How does a binder grip a surface that mixes oily side chains, charged groups and exposed backbone? The oily parts need covering, while any polar group cut off from water needs a new partner. That is the challenge at this site on a bacterial putative zinc ribbon domain-containing protein. All structures and binding effects here are computed, not measured.

The target sequence: MGTKFCQSCGMPMIASEQFGKNENGSINEDYCSYCFQNGNFTQDYTMEEMIEHCAQFTDEFNKGNNTNYTKKEAIEEMKKFFPLLKRWQQQV

The starting binder, a nanobody: QWQLVESGGGLVQAGGSLRLSCTASGFTLSAGLTGWYRQTAGNEREWVAFIDIFGKTYYADSVKGRFTISRDNAKNTVYLQMNSLKPEDTAVYYCATYIWGLFRRPEEYSYWGQGTPVTVSS

Predicted structure:
């Protein structure tokens, strides 16, 4: 079960195409293809901006988990988790 | 009660086709990365095909062009259409889903089926 998760947004990654690519085309094992392409992040978000972006999917999360988080509650949980991700640990 | 139920496995001759189904209850498959692994005796499970929350599909090189994954959100079901089957495709096929939890590792939000055996005779 060599499952990894994106160190920018938490997305699970299994297939090689789900991983971001370095400039030379090699797989970057830390980031997903939605966050990292051609050796660069696809957006210049702060952690807070990424959390707000991901919060748009709260309804999908609720359906998958059979839960009733509000967007505010989902943001509060992400504020606990995202600081553990590599991308956000290096923001000084 | 949350579960995944696979069906559609069986015995088929090389060159034949099978369609596997994986139906979820208690949670919604479209909220996660869902698909199939397979395992032969004495080997680690290998991923086969997955579909993500955006509907994008991913295939292992060994099955590209022969297998097609799809999702029917109304039925909460993922299908694996397996065409041009080879003896090398013989395995137990497992449905798995990794829910994108927004704030947790995917290992904490994974669900697995019991497996459905597929045998491809030469």
């Amino acid at each position: 079960m060599g499952t990894k998760f994106c160190q920018s947004c938490g997305m699970p990654m299994i297939a090689s195409e789900q991983f971001g690519k370095n400039e030379n085309g090699s797989i970057n094992e830390d980031y997903c293809s939605y966050c990292f392409q051609n050796g660069n992040f696809t957006q210049d978000y702060t952690m807070e901006e990424m959390i707000e972006h991901c919060a748009q999917f709260t309804d999908e999360f609720n359906k998958g988990n059979n839960t009733n988080y509000t967007k505010k509650e989902a943001i509060e949980e992400m504020k606990k988790f995202f600081p553990l991700l590599k991308r956000w640990q290096q923001q000084v | 009660q949350w579960q995944l139920v696979e069906s559609g496995g069986g015995l088929v001759q090389a060159g034949g086709s099978l369609r596997l189904s994986c139906t979820a209850s208690g949670f919604t498959l479209s909220a996660g990365l869902t698909g199939w692994y397979r395992q032969t005796a004495g080997n680690e499970r290998e991923w086969v095909a997955f579909i993500d929350i955006f509907g994008k599909t991913y295939y292992a090189d060994s099955v590209k062009g022969r297998f097609t994954i799809s999702r029917d959100n109304a039925k909460n079901t993922v299908y694996l259409q397996m065409n041009s089957l080879k003896p090398e495709d013989t395995a137990v096929y497992y449905c798995a889903t990794y829910i994108w939890g927004l704030f947790r590792r995917p290992e904490e939000y994974s669900y697995w089926g019991q497996g459905t055996p597929v045998t491809v005779s030469s």

Numbering runs sequentially along each chain, not by an antibody scheme. Every edit is made to the binder, and each variant is built from and compared with the running best, initially the starting design.

Problem: In the CDR3 loop, Trp100 hydrogen-bonds to the backbone of target Cys9 and lies against Gly10, Met11, Pro12, Cys54 and Phe57. Binder Tyr109 touches target Phe61. What happens with methionine in place of Trp100 and phenylalanine in place of Tyr109?

Solution: The pair is predicted to impair binding severely, and no reliable pose emerges. Losing the indole's packing and hydrogen bond may contribute, but the edits cannot be separated.

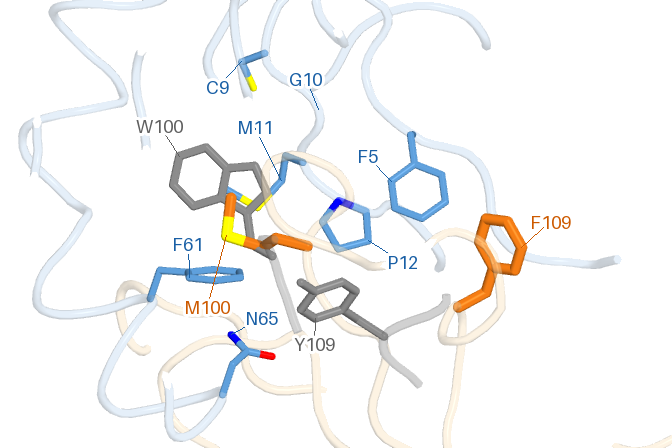
Methionine in place of Trp100 and phenylalanine in place of Tyr109 near target Cys9, Met11 and Phe61, with old side chains gray, new ones orange and target residues blue. Each close-up shows one of several predicted models, with close polar atoms joined by dashes; the description keeps to bonds found in a majority of the models.

Problem: Ile99 in CDR3 rests against target Gly64. What does lysine in place of Ile99 do?

Solution: It is predicted to improve binding and becomes the running best. Lys99 touches and hydrogen-bonds to target Asn65, although binder Thr28 loses its backbone-to-backbone bond with target Lys63. A long side chain with a polar tip probably suits this polar stretch.

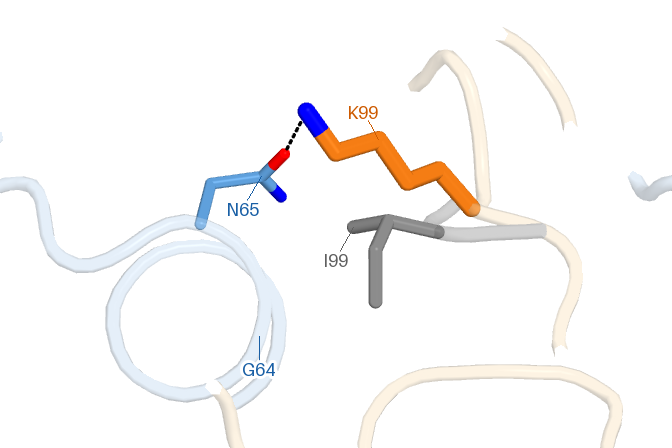
Lysine in place of Ile99 beside target Gly64 and Asn65.

Problem: Ala31 in CDR1 touches target Glu60. In CDR3, Tyr98 meets target Thr3, Pro12 and Ile14, and Phe103 meets target Phe61, Tyr69, Ala74 and Glu77. How about threonine in place of Ala31 and tryptophan in place of both Tyr98 and Phe103?

Solution: This variant is predicted to impair binding. Both tryptophans keep the old partners and Thr31 adds target Gly64, so the contacts do not explain the decline.

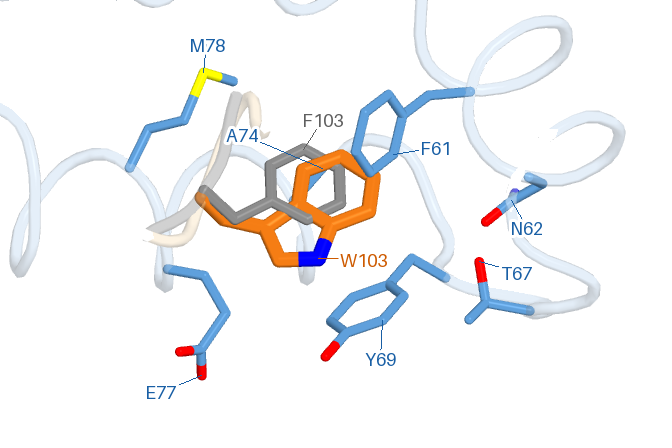
Tryptophan in place of Phe103 near target Phe61, Tyr69 and Glu77.

Problem: Trp100 bonds to the backbone of target Cys9 and covers Gly10, Met11, Pro12 and Phe57. What comes of valine in place of Trp100?

Solution: The edit is predicted to impair binding greatly, leaving the binder's placement uncertain. Valine is much smaller and has no side-chain hydrogen-bond donor, and the surrounding loop, as it stands, apparently cannot compensate.

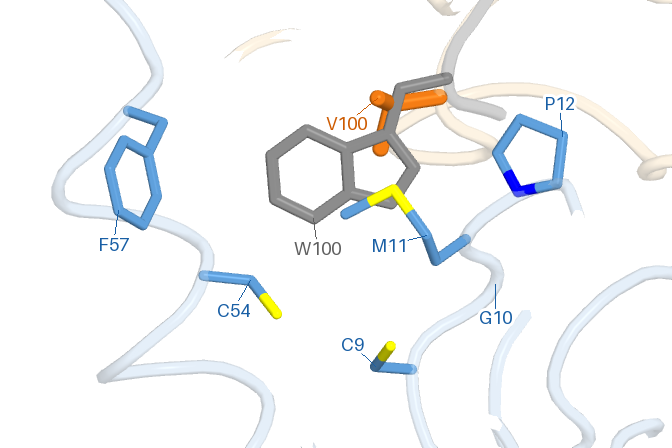
Valine in place of Trp100 near target Cys9, Pro12 and Phe57.

Problem: In CDR2, Phe50 contacts target Ile14, and Tyr58 lies along target Ala15, Glu17 and Gln18. What about glutamate in place of Phe50 and asparagine in place of Tyr58?

Solution: Together they are predicted to impair binding sharply, with no convincing pose. Trading two rings for smaller polar groups probably strips nonpolar cover from target Ile14 and Ala15.

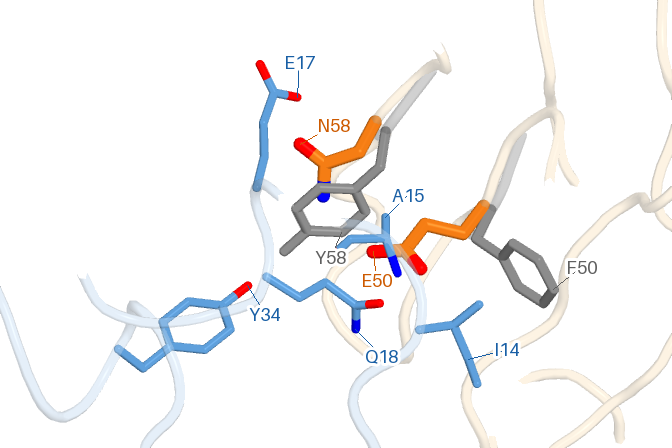
Glutamate in place of Phe50 and asparagine in place of Tyr58, overlaid on the earlier pose near target Ile14, Ala15 and Gln18.

Problem: Asp52 in CDR2 hydrogen-bonds to target Tyr34. How does tyrosine in place of Asp52 fare?

Solution: It is predicted to impair binding heavily, and the complex cannot be modelled with confidence. A compact carboxylate suits the target's hydroxyl, whereas a bulky ring likely breaks that pairing and crowds the site.

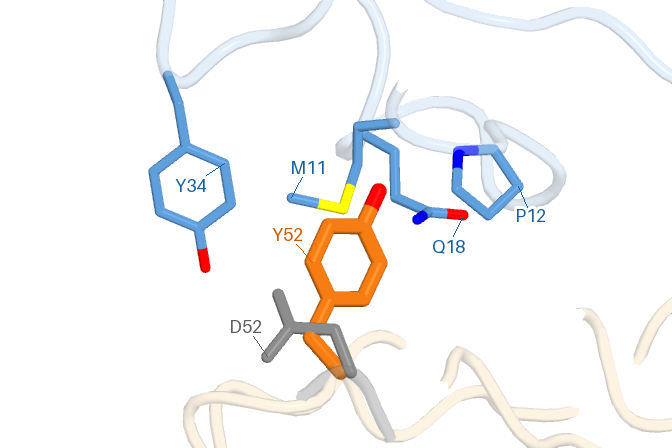
Tyrosine in place of Asp52, overlaid on the earlier pose near target Met11 and Tyr34.

Problem: Phe54 in CDR2 sits against target Met11, Tyr34 and Phe57. What is the effect of histidine in place of Phe54?

Solution: Histidine is predicted to impair binding. It keeps target Tyr34 and Phe57 but loses Met11, suggesting that a smaller, more polar ring covers this oily patch less well.

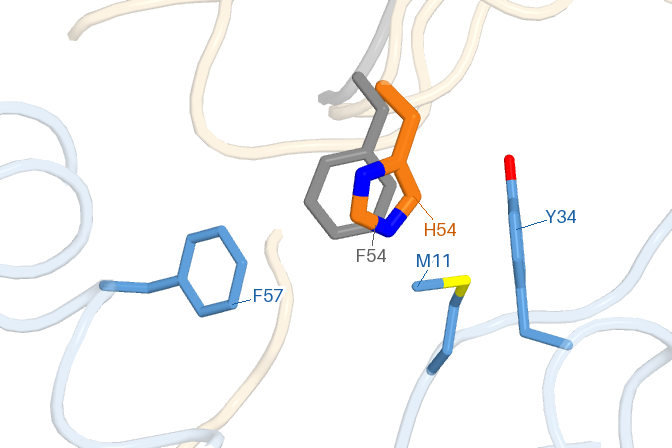
Histidine in place of Phe54 beside target Met11, Tyr34 and Phe57.

Problem: Leu33 in CDR1 touches target Pro12, Ile14 and Gln18. In CDR3, Lys99 bonds to target Asn65 and Arg104 grazes target Phe81. What follows from isoleucine in place of Leu33, serine in place of Lys99 and glycine in place of Arg104?

Solution: The trio is predicted to impair binding severely and yields no trustworthy pose. Altered branching, shorter reach or a floppier loop could each be responsible.

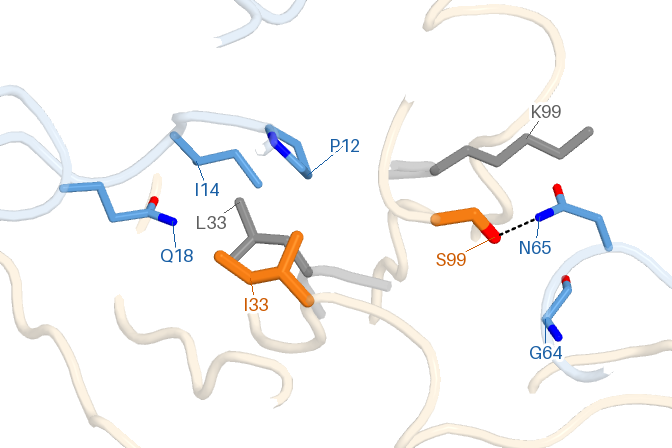
Isoleucine in place of Leu33 and serine in place of Lys99 near target Pro12, Ile14 and Asn65.

Problem: Leu102 in CDR3 contacts target Cys54, Phe61 and Met78, while Phe103 contacts target Phe61, Tyr69, Ala74 and Glu77. What about isoleucine in place of Leu102 and leucine in place of Phe103?

Solution: Predicted binding is about unchanged, and the running best stays. Ile102 exchanges target Cys54 for Phe82, and Leu103 keeps the ring's partners. The two hydrophobic pairs seem to do similar work.

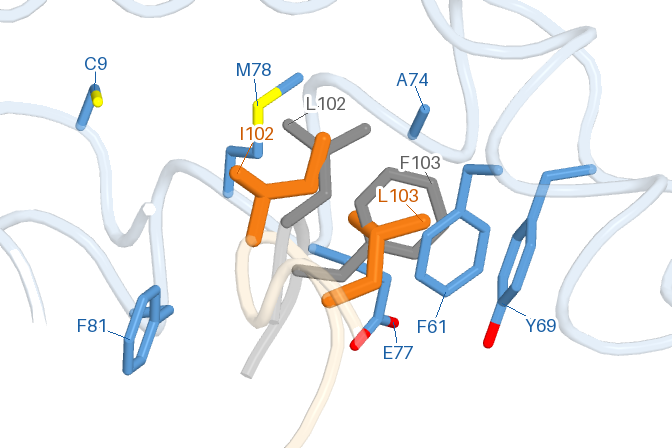
Isoleucine in place of Leu102 and leucine in place of Phe103 near target Phe61, Tyr69 and Met78.

Problem: Tyr98 meets target Thr3, Pro12 and Ile14, Phe103 occupies the patch around target Tyr69, and Arg104 brushes target Phe81. What happens with phenylalanine in place of Tyr98, valine in place of Phe103 and leucine in place of Arg104?

Solution: These edits are predicted to impair binding. Phe98 keeps the same neighbors and Leu104 finds target Phe5, but Val103 makes no lasting contact. Valine may be too short to reach the patch.

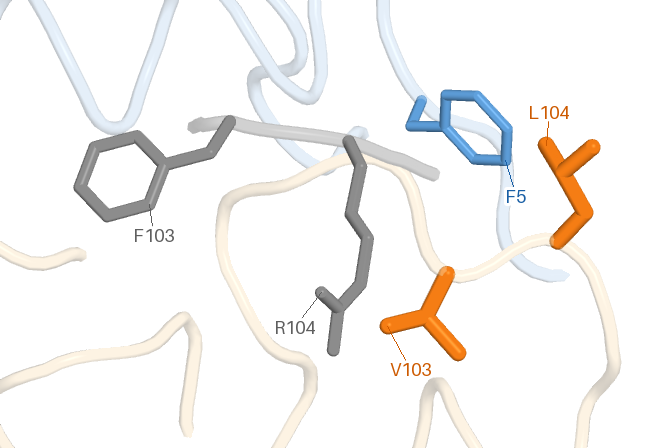
Valine in place of Phe103 and leucine in place of Arg104 near target Phe5, with the old binder overlaid on the new pose.

Problem: With Phe103 on that same patch and Arg104 at the edge of target Phe81, what do leucine in place of Phe103 and glycine in place of Arg104 do?

Solution: The combination is predicted to impair binding. Leu103 loses target Glu77, and Gly104 only skims target Phe81. Since Leu103 is tolerated alongside Ile102, glycine's flexibility is a plausible but unproven cause.

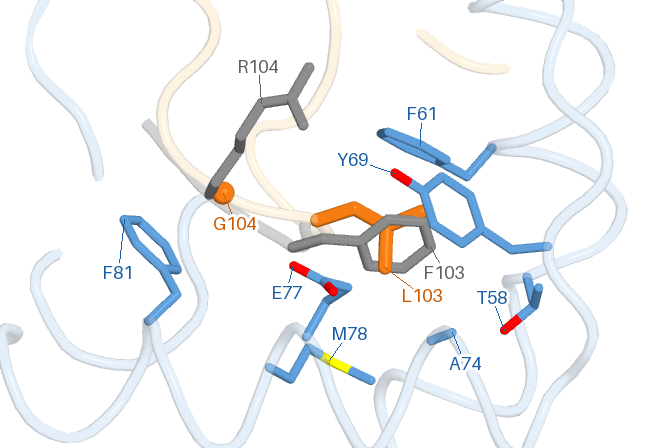
Leucine in place of Phe103 and glycine in place of Arg104 near target Tyr69, Glu77 and Phe81.

Problem: Phe50 leans on target Ile14, and Arg105 in CDR3 scarcely reaches target Phe81. How about tyrosine in place of Phe50 and histidine in place of Arg105?

Solution: They are predicted to impair binding greatly, with no dependable pose. Burying a hydroxyl beside target Ile14 could be costly, though the histidine may also matter.

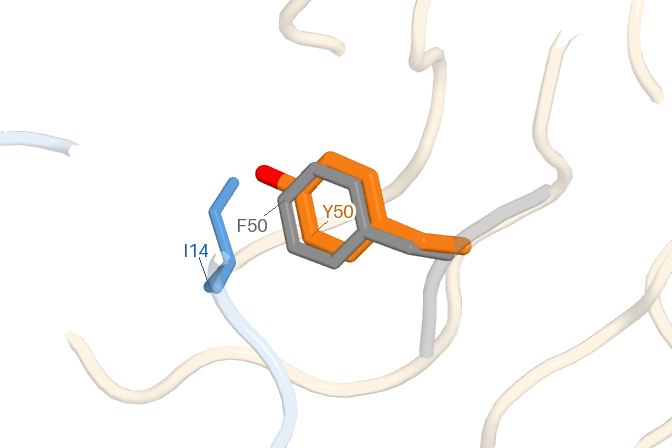
Tyrosine in place of Phe50 beside target Ile14.

Problem: At the same contact with target Ile14, what does arginine in place of Phe50 do alone?

Solution: Arginine is predicted to impair binding drastically, and the pose is again unresolved. Every replacement tried here adds polarity, which suggests that target Ile14 prefers a nonpolar partner.

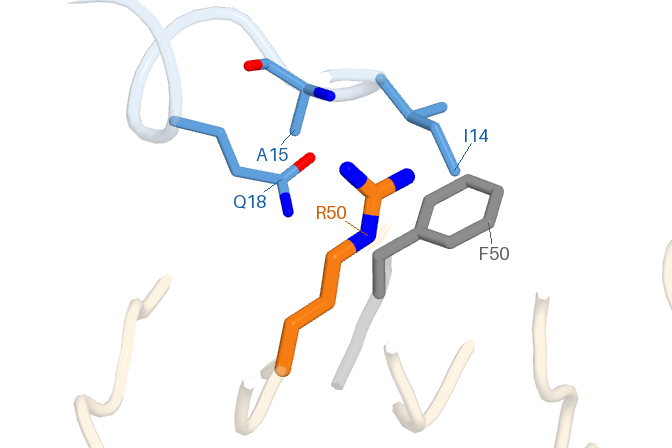
Arginine in place of Phe50 near target Ile14, Ala15 and Gln18.

Problem: Ala31 touches target Glu60, while Gly101 in CDR3 only grazes target Gly10 and Phe81. What comes of serine in place of Ala31 and valine in place of Gly101?

Solution: This pair is predicted to improve binding, and both edits join the running best. Val101 nestles against target Phe5, Gly10 and Phe81 and forms a backbone-to-backbone hydrogen bond with Gly10. Binder Thr28 regains its backbone pairing with target Lys63, and Leu102 reaches target Phe82. Ser31 makes only glancing contacts, so valine filling a gap is the likelier explanation, although neither edit is tested alone.

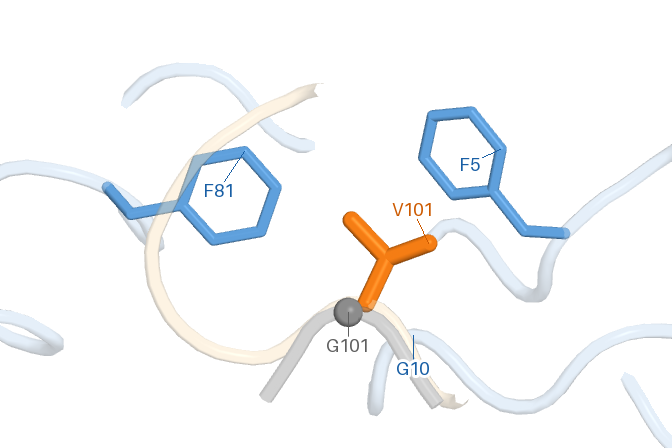
Valine in place of Gly101 near target Phe5, Gly10 and Phe81.

Problem: Now next to Val101, Trp100 still bonds to target Cys9 and covers Gly10, Met11, Pro12, Cys54 and Phe57. How does valine in place of Trp100 fare here?

Solution: Once more it is predicted to impair binding severely. Val100 merely brushes target Cys9, Gly10, Pro12 and Phe61, probably leaving much of the indole's space unfilled.

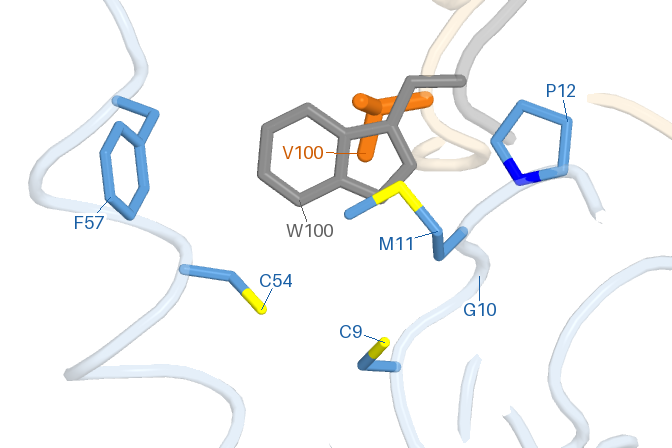
Valine in place of Trp100 near target Cys9, Met11 and Cys54.

Problem: Tyr98 touches target Thr3, Pro12 and Ile14, Trp100 holds the contacts just described, and Phe103 meets target Phe61, Tyr69, Ala74, Glu77 and Met78. What about histidine in place of Tyr98, valine in place of Trp100 and tyrosine in place of Phe103?

Solution: Together these are predicted to improve binding, and the variant becomes the running best. His98 hydrogen-bonds to target Thr3 while keeping Pro12 and Ile14. Val100 now sits against target Gly10, Met11, Pro12 and Phe61, and Tyr103 gives up only Phe61. Binder Arg105 gains target Asn65, while Thr28 loses a hydrogen bond to target Lys63, Phe54 leaves target Phe57, and Val101 loses its packing against target Gly10.

Because Val100 alone is so damaging, one or both companion edits must change its effect, perhaps by letting the loop settle differently.

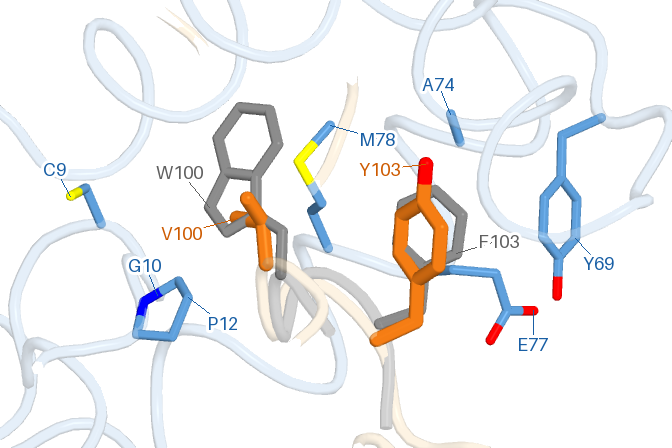
Valine in place of Trp100 and tyrosine in place of Phe103 near target Gly10, Pro12, Tyr69 and Glu77.

Problem: Gly26 in CDR1 lies just within reach of target Asn66. What does serine in place of Gly26 do?

Solution: Predicted binding stays essentially level, so the edit is not kept. Ser26 remains just as peripheral, which probably explains the indifference, although binder His98 loses its hydrogen bond to target Thr3.

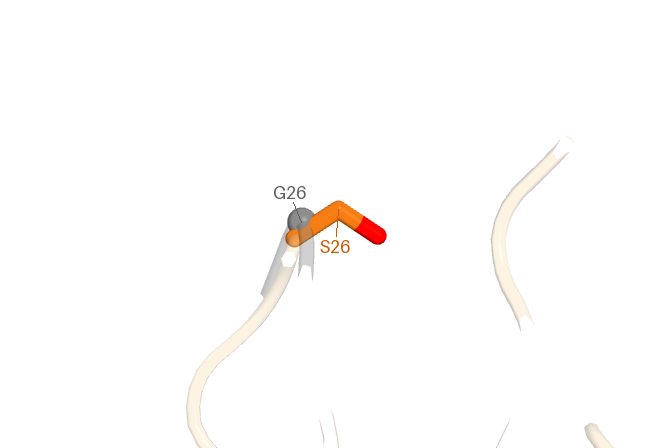
Serine in place of Gly26, with no target residue near enough to draw.

The best design overall carries Ser31, His98, Lys99, Val100, Val101 and Tyr103. Together these edits are predicted to improve binding greatly over the start, and the interface is modelled with confidence.

Its sequence: QWQLVESGGGLVQAGGSLRLSCTASGFTLSSGLTGWYRQTAGNEREWVAFIDIFGKTYYADSVKGRFTISRDNAKNTVYLQMNSLKPEDTAVYYCATHKVVLYRRPEEYSYWGQGTPVTVSS

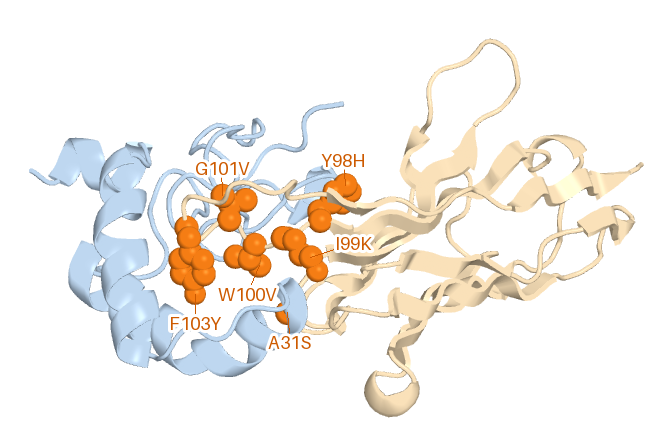
The final complex, with the target pale blue, the binder pale orange and side chains that differ from the start as orange spheres.

The predictions favor hydrophobic cover for target Met11, Pro12 and Ile14, supplied by binder Leu33, Trp47, Phe50 and Phe54, with Tyr58 alongside. In CDR3, they favor a compact nonpolar side chain at 101 against target Phe5 and Phe81, an aliphatic one at 102 against target Phe61 and Met78, and enough length at 103 to reach target Tyr69 and Ala74. Polar partners complete the fit: binder Asp52 for target Tyr34, His98 for target Thr3, and Thr28, Ser31, Lys99 and Arg105 for the target's Lys63 to Asn65 stretch.

They disfavor added polarity at binder positions 50 and 54, a bulky ring at 52 and, less certainly, valine at 103 or glycine at 104. Position 100 depends on its neighbors: tryptophan is preferred alongside Tyr98 and Phe103, while valine is favored only in the company of His98 and Tyr103, so these positions are best chosen together.